How can a binder grip a surface where opposite charges lie side by side, mixed with small nonpolar patches? That is the problem posed by this largely helical site on a putative transcriptional regulator from Eubacteriales. The binder is a nanobody, numbered sequentially along its chain. All structures and binding outcomes here are computed, not measured.

Target: MANGKVIITLDEYRLKRGISKYKLIKNCNLSPAQLNSYCNNKVARIDLPVLARICDYLKCEISDILKYIPADE

Starting nanobody: QVQLQESGGGLVQAGGSLRLSCAASGRLDSLDNIGWFRQAPGKEREFVATVRLKRGTLVYADFVKGRFTLSRDNAKNMVYLQMNSLKPEDTAVYYCGAEAADLIYSRGDDDDYWGQGTQVTVSS

A model of the two together, with the target as the first chain:
């Protein structure tokens, strides 16, 4: 019954890029609560327009901020 | 608030080592991460390494490639950057930087804290 997981890797990615959470809020029209939920993997759903705004600002691919972790064997 | 003070910079020959220290004081429980950035003349400041304070997770920039090691001494509120196998391109002013954990408290443009920087010069 174990499934793999999809995790949001935005927090690590933006840190490696030197981009603050504040800049993400400001430039991607996010609320602080929204961003914190994404960075802490506290969401079960992602709005596609939000994802697009983040990728546009960071000039990155979806795969830079979302990862699938397969289940153990 | 939070104050950061760097030390340990200097002149070193290529292949050498330096250890940078960042002394942190103030409301440290309000921080998410503390780490190191660097800025060479005429270039943008770039991320080097940071530690997530709650989990202790270390994040390094790709160019580090195991040459630098970040560590901390919680009793002394110190964060260290051990830099080995230094190259001339590592020459820069190194800054200790920290990011606030709760963005709701920080309604201004700057949720980040910065030290004044310490010069590292690597000669060939």
């Amino acid at each position: 019954m174990a499934n793999g997981k999809v995790i949001i890797t935005l927090d690590e990615y933006r840190l490696k890029r030197g981009i603050s959470k504040y800049k993400l809020i400001k430039n991607c029209n996010l609320s602080p609560a929204q961003l914190n939920s994404y960075c802490n993997n506290k969401v079960a759903r992602i709005d596609l327009p939000v994802l697009a705004r983040i990728c546009d600002y960071l000039k990155c691919e979806i795969s830079d901020i979302l990862k699938y972790i397969p289940a153990d064997e | 608030q939070v104050q950061l003070q760097e030390s340990g910079g200097g002149l070193v020959q290529a292949g050498g080592s330096l250890r940078l220290s960042c002394a942190a004081s103030g409301r440290l429980d309000s921080l998410d991460n503390i780490g190191w950035f660097r800025q060479a003349p005429g270039k943008e400041r770039e991320f080097v390494a940071t530690v997530r304070l709650k989990r202790g997770t270390l994040v390094y920039a790709d160019f580090v490639k195991g040459r630098f090691t970040l560590s901390r001494d919680n009793a002394k509120n110190m964060v260290y950057l051990q830099m080995n196998s230094l190259k001339p391109e590592d020459t820069a002013v190194y800054y200790c930087g920290a990011e606030a954990a709760d963005l709701i408290y920080s309604r201004g443009d700057d949720d980040d804290y910065w030290g004044q920087g310490t010069q590292v010069t690597v000669s060939s």

Each candidate is made from, and compared with, the best design so far, called the template. Edits are always in the binder.

Q: In CDR2, R55 has no stable contact with the target. What does R55L do?

A: It is predicted to improve binding greatly and becomes the template. L55 only grazes the target's C39 and N40, but binder D32 gains salt bridges to the target's R14 and K21, and binder R52 packs against its E12. Removing an unpaired charge may let the neighbouring residues settle.

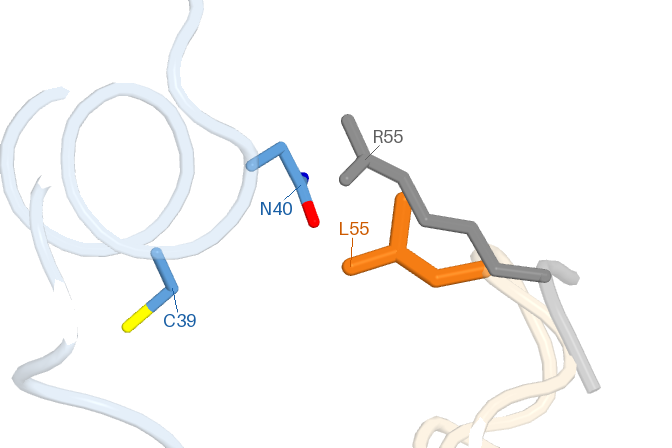
R55L near target C39 and N40, with the old binder laid onto the new pose (old side chain gray, new orange, target residues blue). In every panel, a dashed line is a polar contact in that particular model; only those that persist from model to model count as bonds in the text.

Q: D112 in CDR3 also lacks a lasting contact. How does D112Y fare?

A: The edit is predicted to improve binding and is kept. Y112 brushes the target's R14, L15 and S20, so its ring may cover a little surface at the rim.

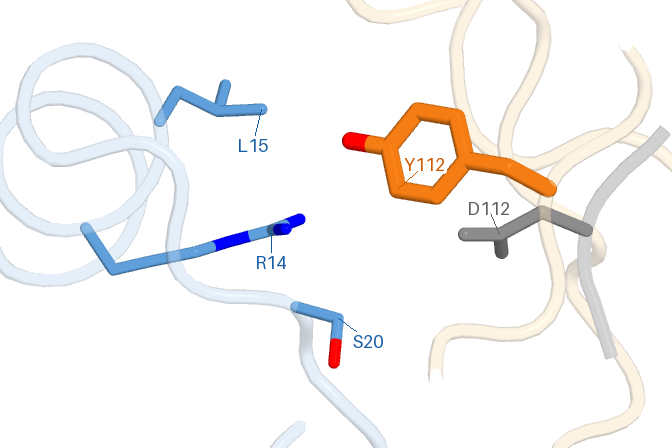
D112Y with target R14, L15 and S20.

Q: Binder R52 forms salt bridges with the target's D11 and E12, packs on D11 and L15, and hydrogen-bonds to the C39 backbone. Binder E99 pairs with the target's R14, rests on S20 and hydrogen-bonds to the K21 backbone. Binder L103 lies against the target's K21 and I25, while binder D110 is free. What follows from R52K, E99V, L103I and D110E together?

A: The combination is predicted to impair binding severely and is dropped. The pose shifts. K52 keeps only the target's D11 as a salt-bridge partner, V99 and E110 hold nothing, I103 skims the target's N40, and binder D32 loses its salt bridges. A broken polar network is a plausible cause, though no single edit can be blamed.

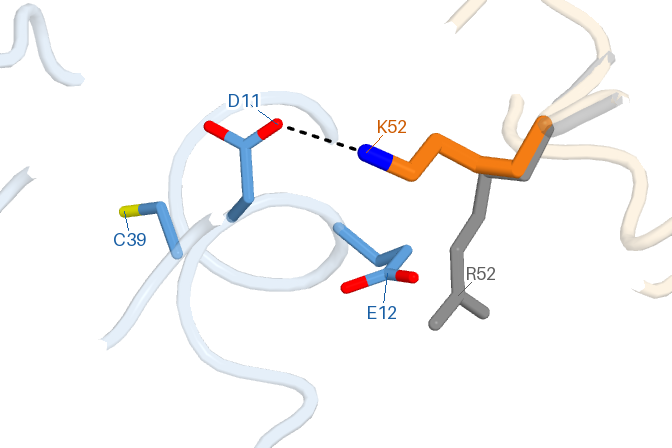
R52K with target D11, E12 and C39, the old binder laid onto the new pose.

Q: In the template, I104 of CDR3 makes no steady contact. What about I104L?

A: Predicted binding is essentially unchanged, and the template stays. Leucine finds no partner either, so the side chain's branching probably matters little here.

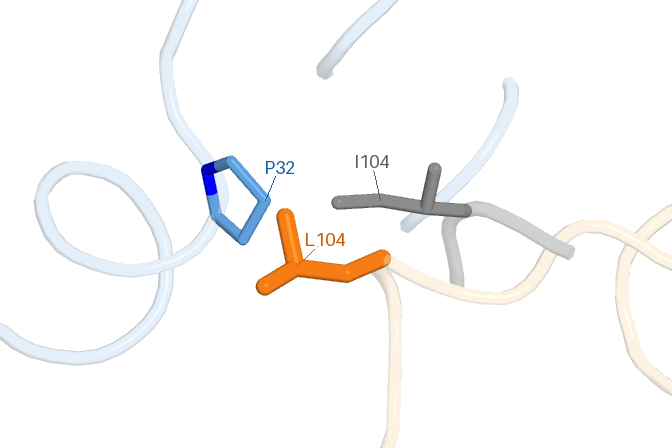
I104L with target P32.

Q: Binder K54 rests on the target's N40 and binder L103 on its K21 and I25, while binder I104 and Y105 have no regular partners. What is the effect of K54V, L103F, I104L and Y105W?

A: This candidate is predicted to improve binding, and all four edits carry forward. W105 packs against the target's K21, Y22, I25 and P32, and binder D102 now meets P32 and hydrogen-bonds to the target's N36. V54 hardly reaches N40, and F103 and L104 make no stable contact. A broad ring plausibly suits this nonpolar patch, but the gain belongs to the group.

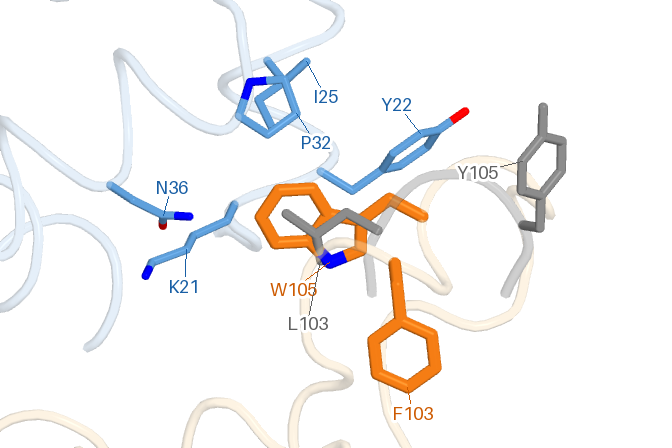
Y105W and L103F with target K21, Y22, I25, P32 and N36, the old binder laid onto the new pose.

Q: Binder R52 and E99 hold the target's D11, E12 and R14, binder L55 grazes its C39 and N40, and binder Y112 now lies on its S20. How do R52N, L55S, E99Y and Y112R fare?

A: They are predicted to impair binding sharply and are discarded. No reliable pose emerges, so new contacts cannot be read. Losing the charges at 52 and 99 together is one possible explanation.

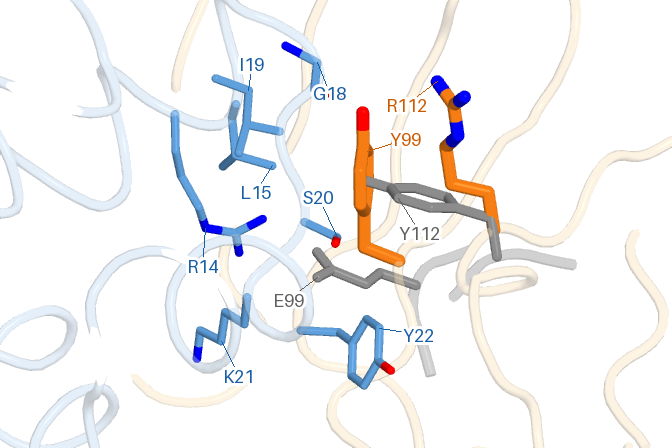
E99Y and Y112R with target R14, L15 and the stretch from G18 to Y22.

Q: Binder R52 touches the target's D11, E12, L15 and C39. What happens with R52A alone?

A: The edit is predicted to impair binding and is not kept. A52 scarcely reaches D11. A methyl group cannot supply the salt bridges or the backbone hydrogen bond, which probably accounts for the loss.

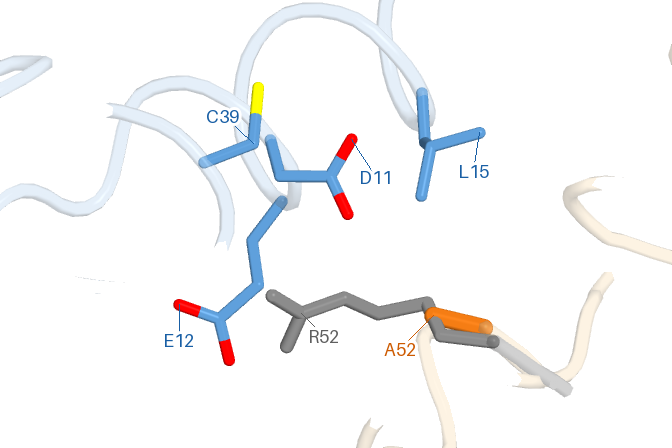
R52A with target D11, E12, L15 and C39.

Q: Binder L55 lightly touches the target's C39 and N40. What does the larger ring of L55F do?

A: It is predicted to impair binding, so leucine stays. F55 has no lasting contact, and binder R52 loses its bonds to the target's E12 and C39 backbone. Since arginine also trails leucine here, a moderately sized nonpolar side chain may best accommodate R52.

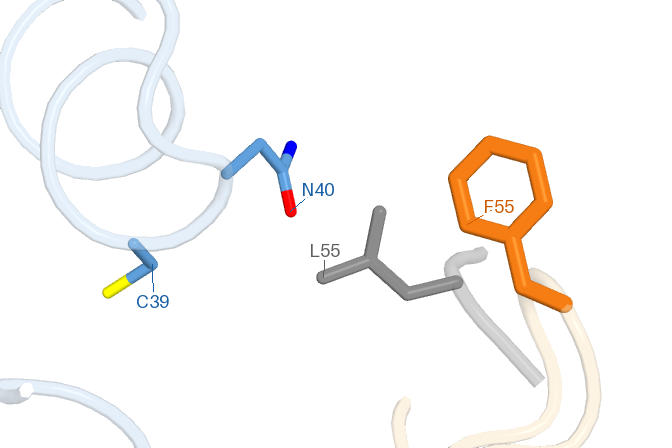
L55F with target C39 and N40.

Q: V59 in CDR2 packs against the target's E12 and K16. How does V59T compare?

A: Although similar in shape, threonine is predicted to impair binding, and valine is retained. T59 touches K16 but not E12, while binder R52 loses its E12 salt bridge and its packing on the target's L15. The hydroxyl probably suits the carbon stems of these charged residues less well than a methyl does.

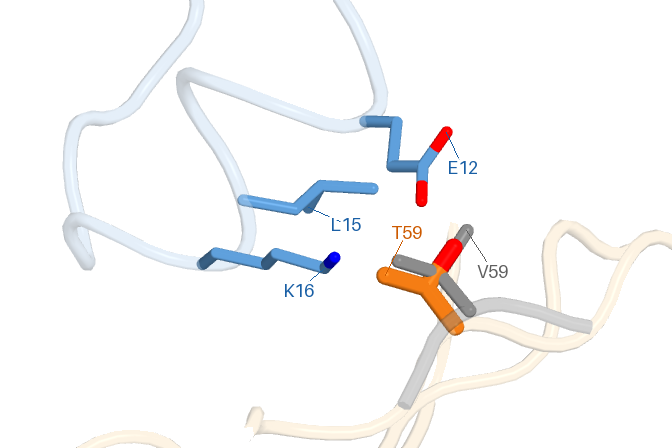
V59T with target E12, L15 and K16.

Q: Binder D32 pairs with the target's R14 and K21, despite lying near its D11. Binder T50 rests on the target's L15, binder Y112 on its S20, and binder G108 has no steady partner. What comes of D32V, T50R, G108A and Y112N?

A: The set is predicted to impair binding heavily and is rejected. The model finds no dependable pose. Removing an acid and forcing arginine against leucine could both hurt, but their effects cannot be separated.

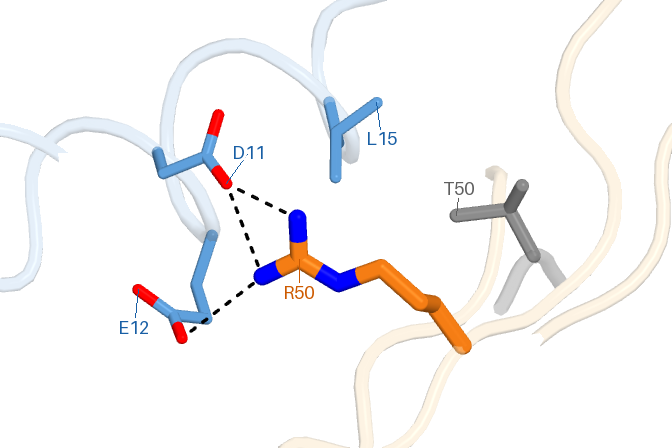
T50R with target D11, E12 and L15.

Q: E99 in CDR3 engages the target's R14, S20 and K21 backbone. What does E99G do by itself?

A: This one edit is predicted to impair binding greatly, and the template stands. G99 barely meets S20, the pose moves, and binder R52 loses its salt bridge to the target's E12. New contacts elsewhere, such as binder F37 on the target's G18, do not compensate. The glutamate appears to fix the binder's orientation, though glycine may also loosen the loop.

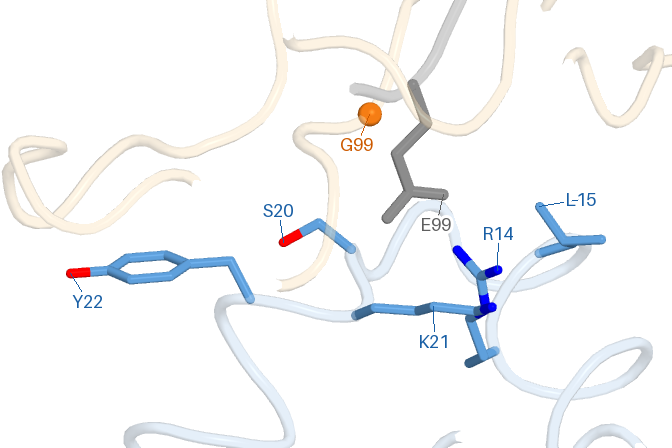
E99G with target R14, L15, S20, K21 and Y22.

Q: Binder V59 still sits against the target's E12 and K16. What about V59N?

A: Asparagine is predicted to impair binding severely and is set aside. N59 only skims the target's E12 and L15. Binder D32 loses the target's K21, and binder R52 ends up near the like charge of its R14. Together with threonine, this suggests that position 59 needs nonpolar packing.

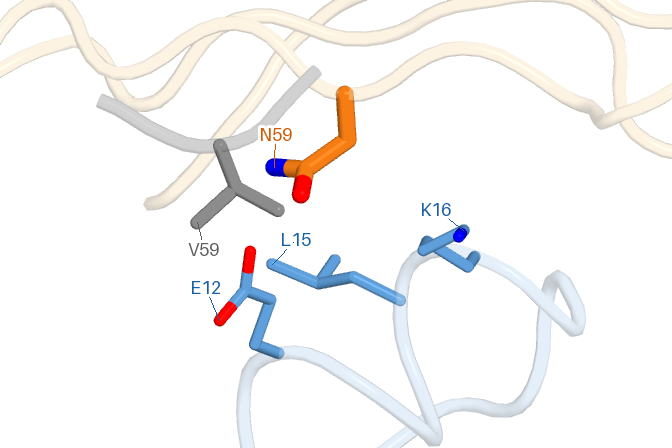
V59N with target E12, L15 and K16.

Q: Binder W105 covers the target's K21, Y22, I25 and P32. How does W105F fare?

A: Binding is predicted to stay about level, and tryptophan remains. F105 makes no stable contact and binder D102 lets go of the target's P32 and N36, but binder F103 moves onto its I25 and P32. A neighbouring ring can apparently cover the patch instead.

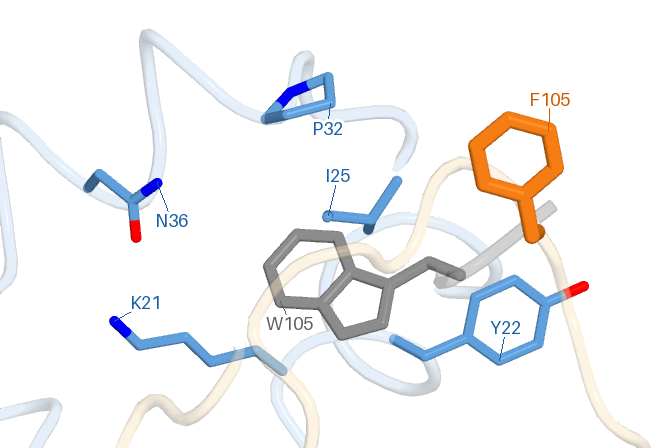
W105F with target K21, Y22, I25, P32 and N36.

Q: Binder R52 holds the target's acidic pair, V54 grazes its N40, and W105 covers its nonpolar patch. Binder D111 hydrogen-bonds to the target's S20 and packs on S20 and Y22. What do R52L, V54P, W105P and D111L do?

A: Together they are predicted to impair binding sharply, and none is kept. L52 retains only packing on the target's L15, and the other new residues make no steady contact. Lost salt bridges, lost ring packing and proline's backbone constraints may all contribute.

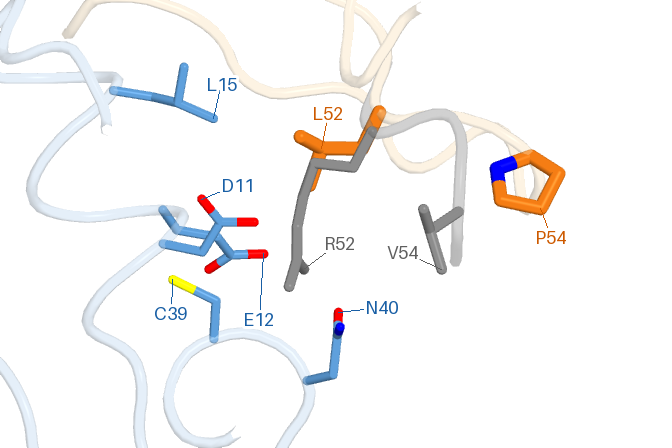
R52L and V54P with target D11, E12, L15, C39 and N40.

Q: Binder R52 faces the target's D11 and E12. What is the result of R52D?

A: Reversing the charge is predicted to impair binding greatly, so arginine stays. D52 lies close to D11, and binder V59 and W105 each lose some packing. Repulsion added to the missing salt bridges would explain a larger loss than with alanine.

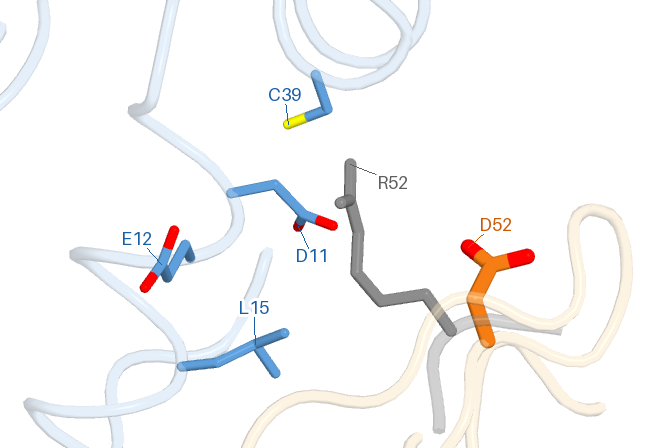
R52D with target D11, E12, L15 and C39.

Q: D111 in CDR3 touches the target's S20 and Y22. How does D111M compare?

A: Predicted binding holds roughly steady, and the template is unchanged. M111 packs on Y22 but gives up S20, suggesting that this hydrogen bond is dispensable or offset by the methionine's packing.

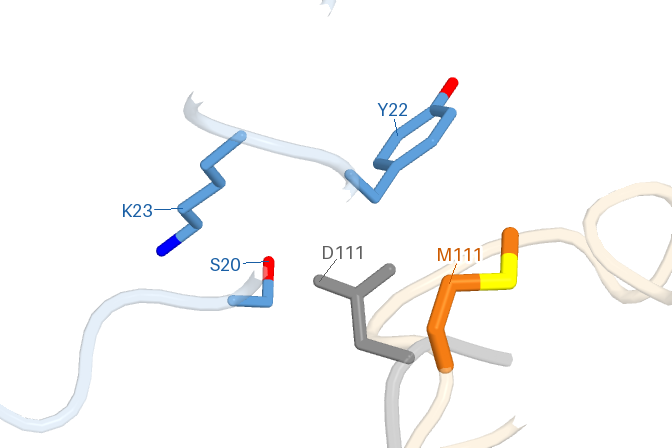
D111M with target S20, Y22 and K23.

The best design overall carries K54V, R55L, L103F, I104L, Y105W and D112Y. It has a confidently modelled interface and is predicted to bind far better than the start.

Final nanobody: QVQLQESGGGLVQAGGSLRLSCAASGRLDSLDNIGWFRQAPGKEREFVATVRLVLGTLVYADFVKGRFTLSRDNAKNMVYLQMNSLKPEDTAVYYCGAEAADFLWSRGDDDYYWGQGTQVTVSS

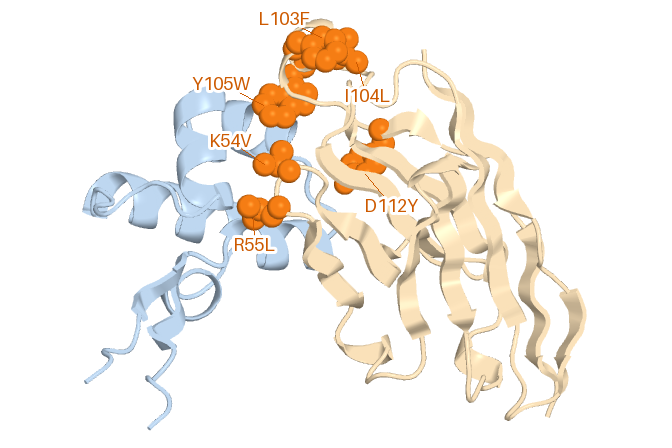
The final complex, with the target pale blue, the binder pale orange and side chains that differ from the start as orange spheres.

For this target, the predictions favor matched charges at the core: arginine at binder position 52 facing the target's D11 and E12, and glutamate at 99 facing its R14 and K21 backbone. Binder D32 and D62 add salt bridges, and F47 and T50 pack on the target's L15, though none is tested alone. The models also prefer valine at binder position 59, leucine at 55, tyrosine over aspartate at 112, and an aromatic ring from 105 or 103 over the target's I25 and P32. Binder positions 104 and 111 tolerate the substitutions tried. The predictions argue against removing or reversing the charge at 52, removing it at 99, placing a polar side chain at 59, or putting arginine or phenylalanine at 55.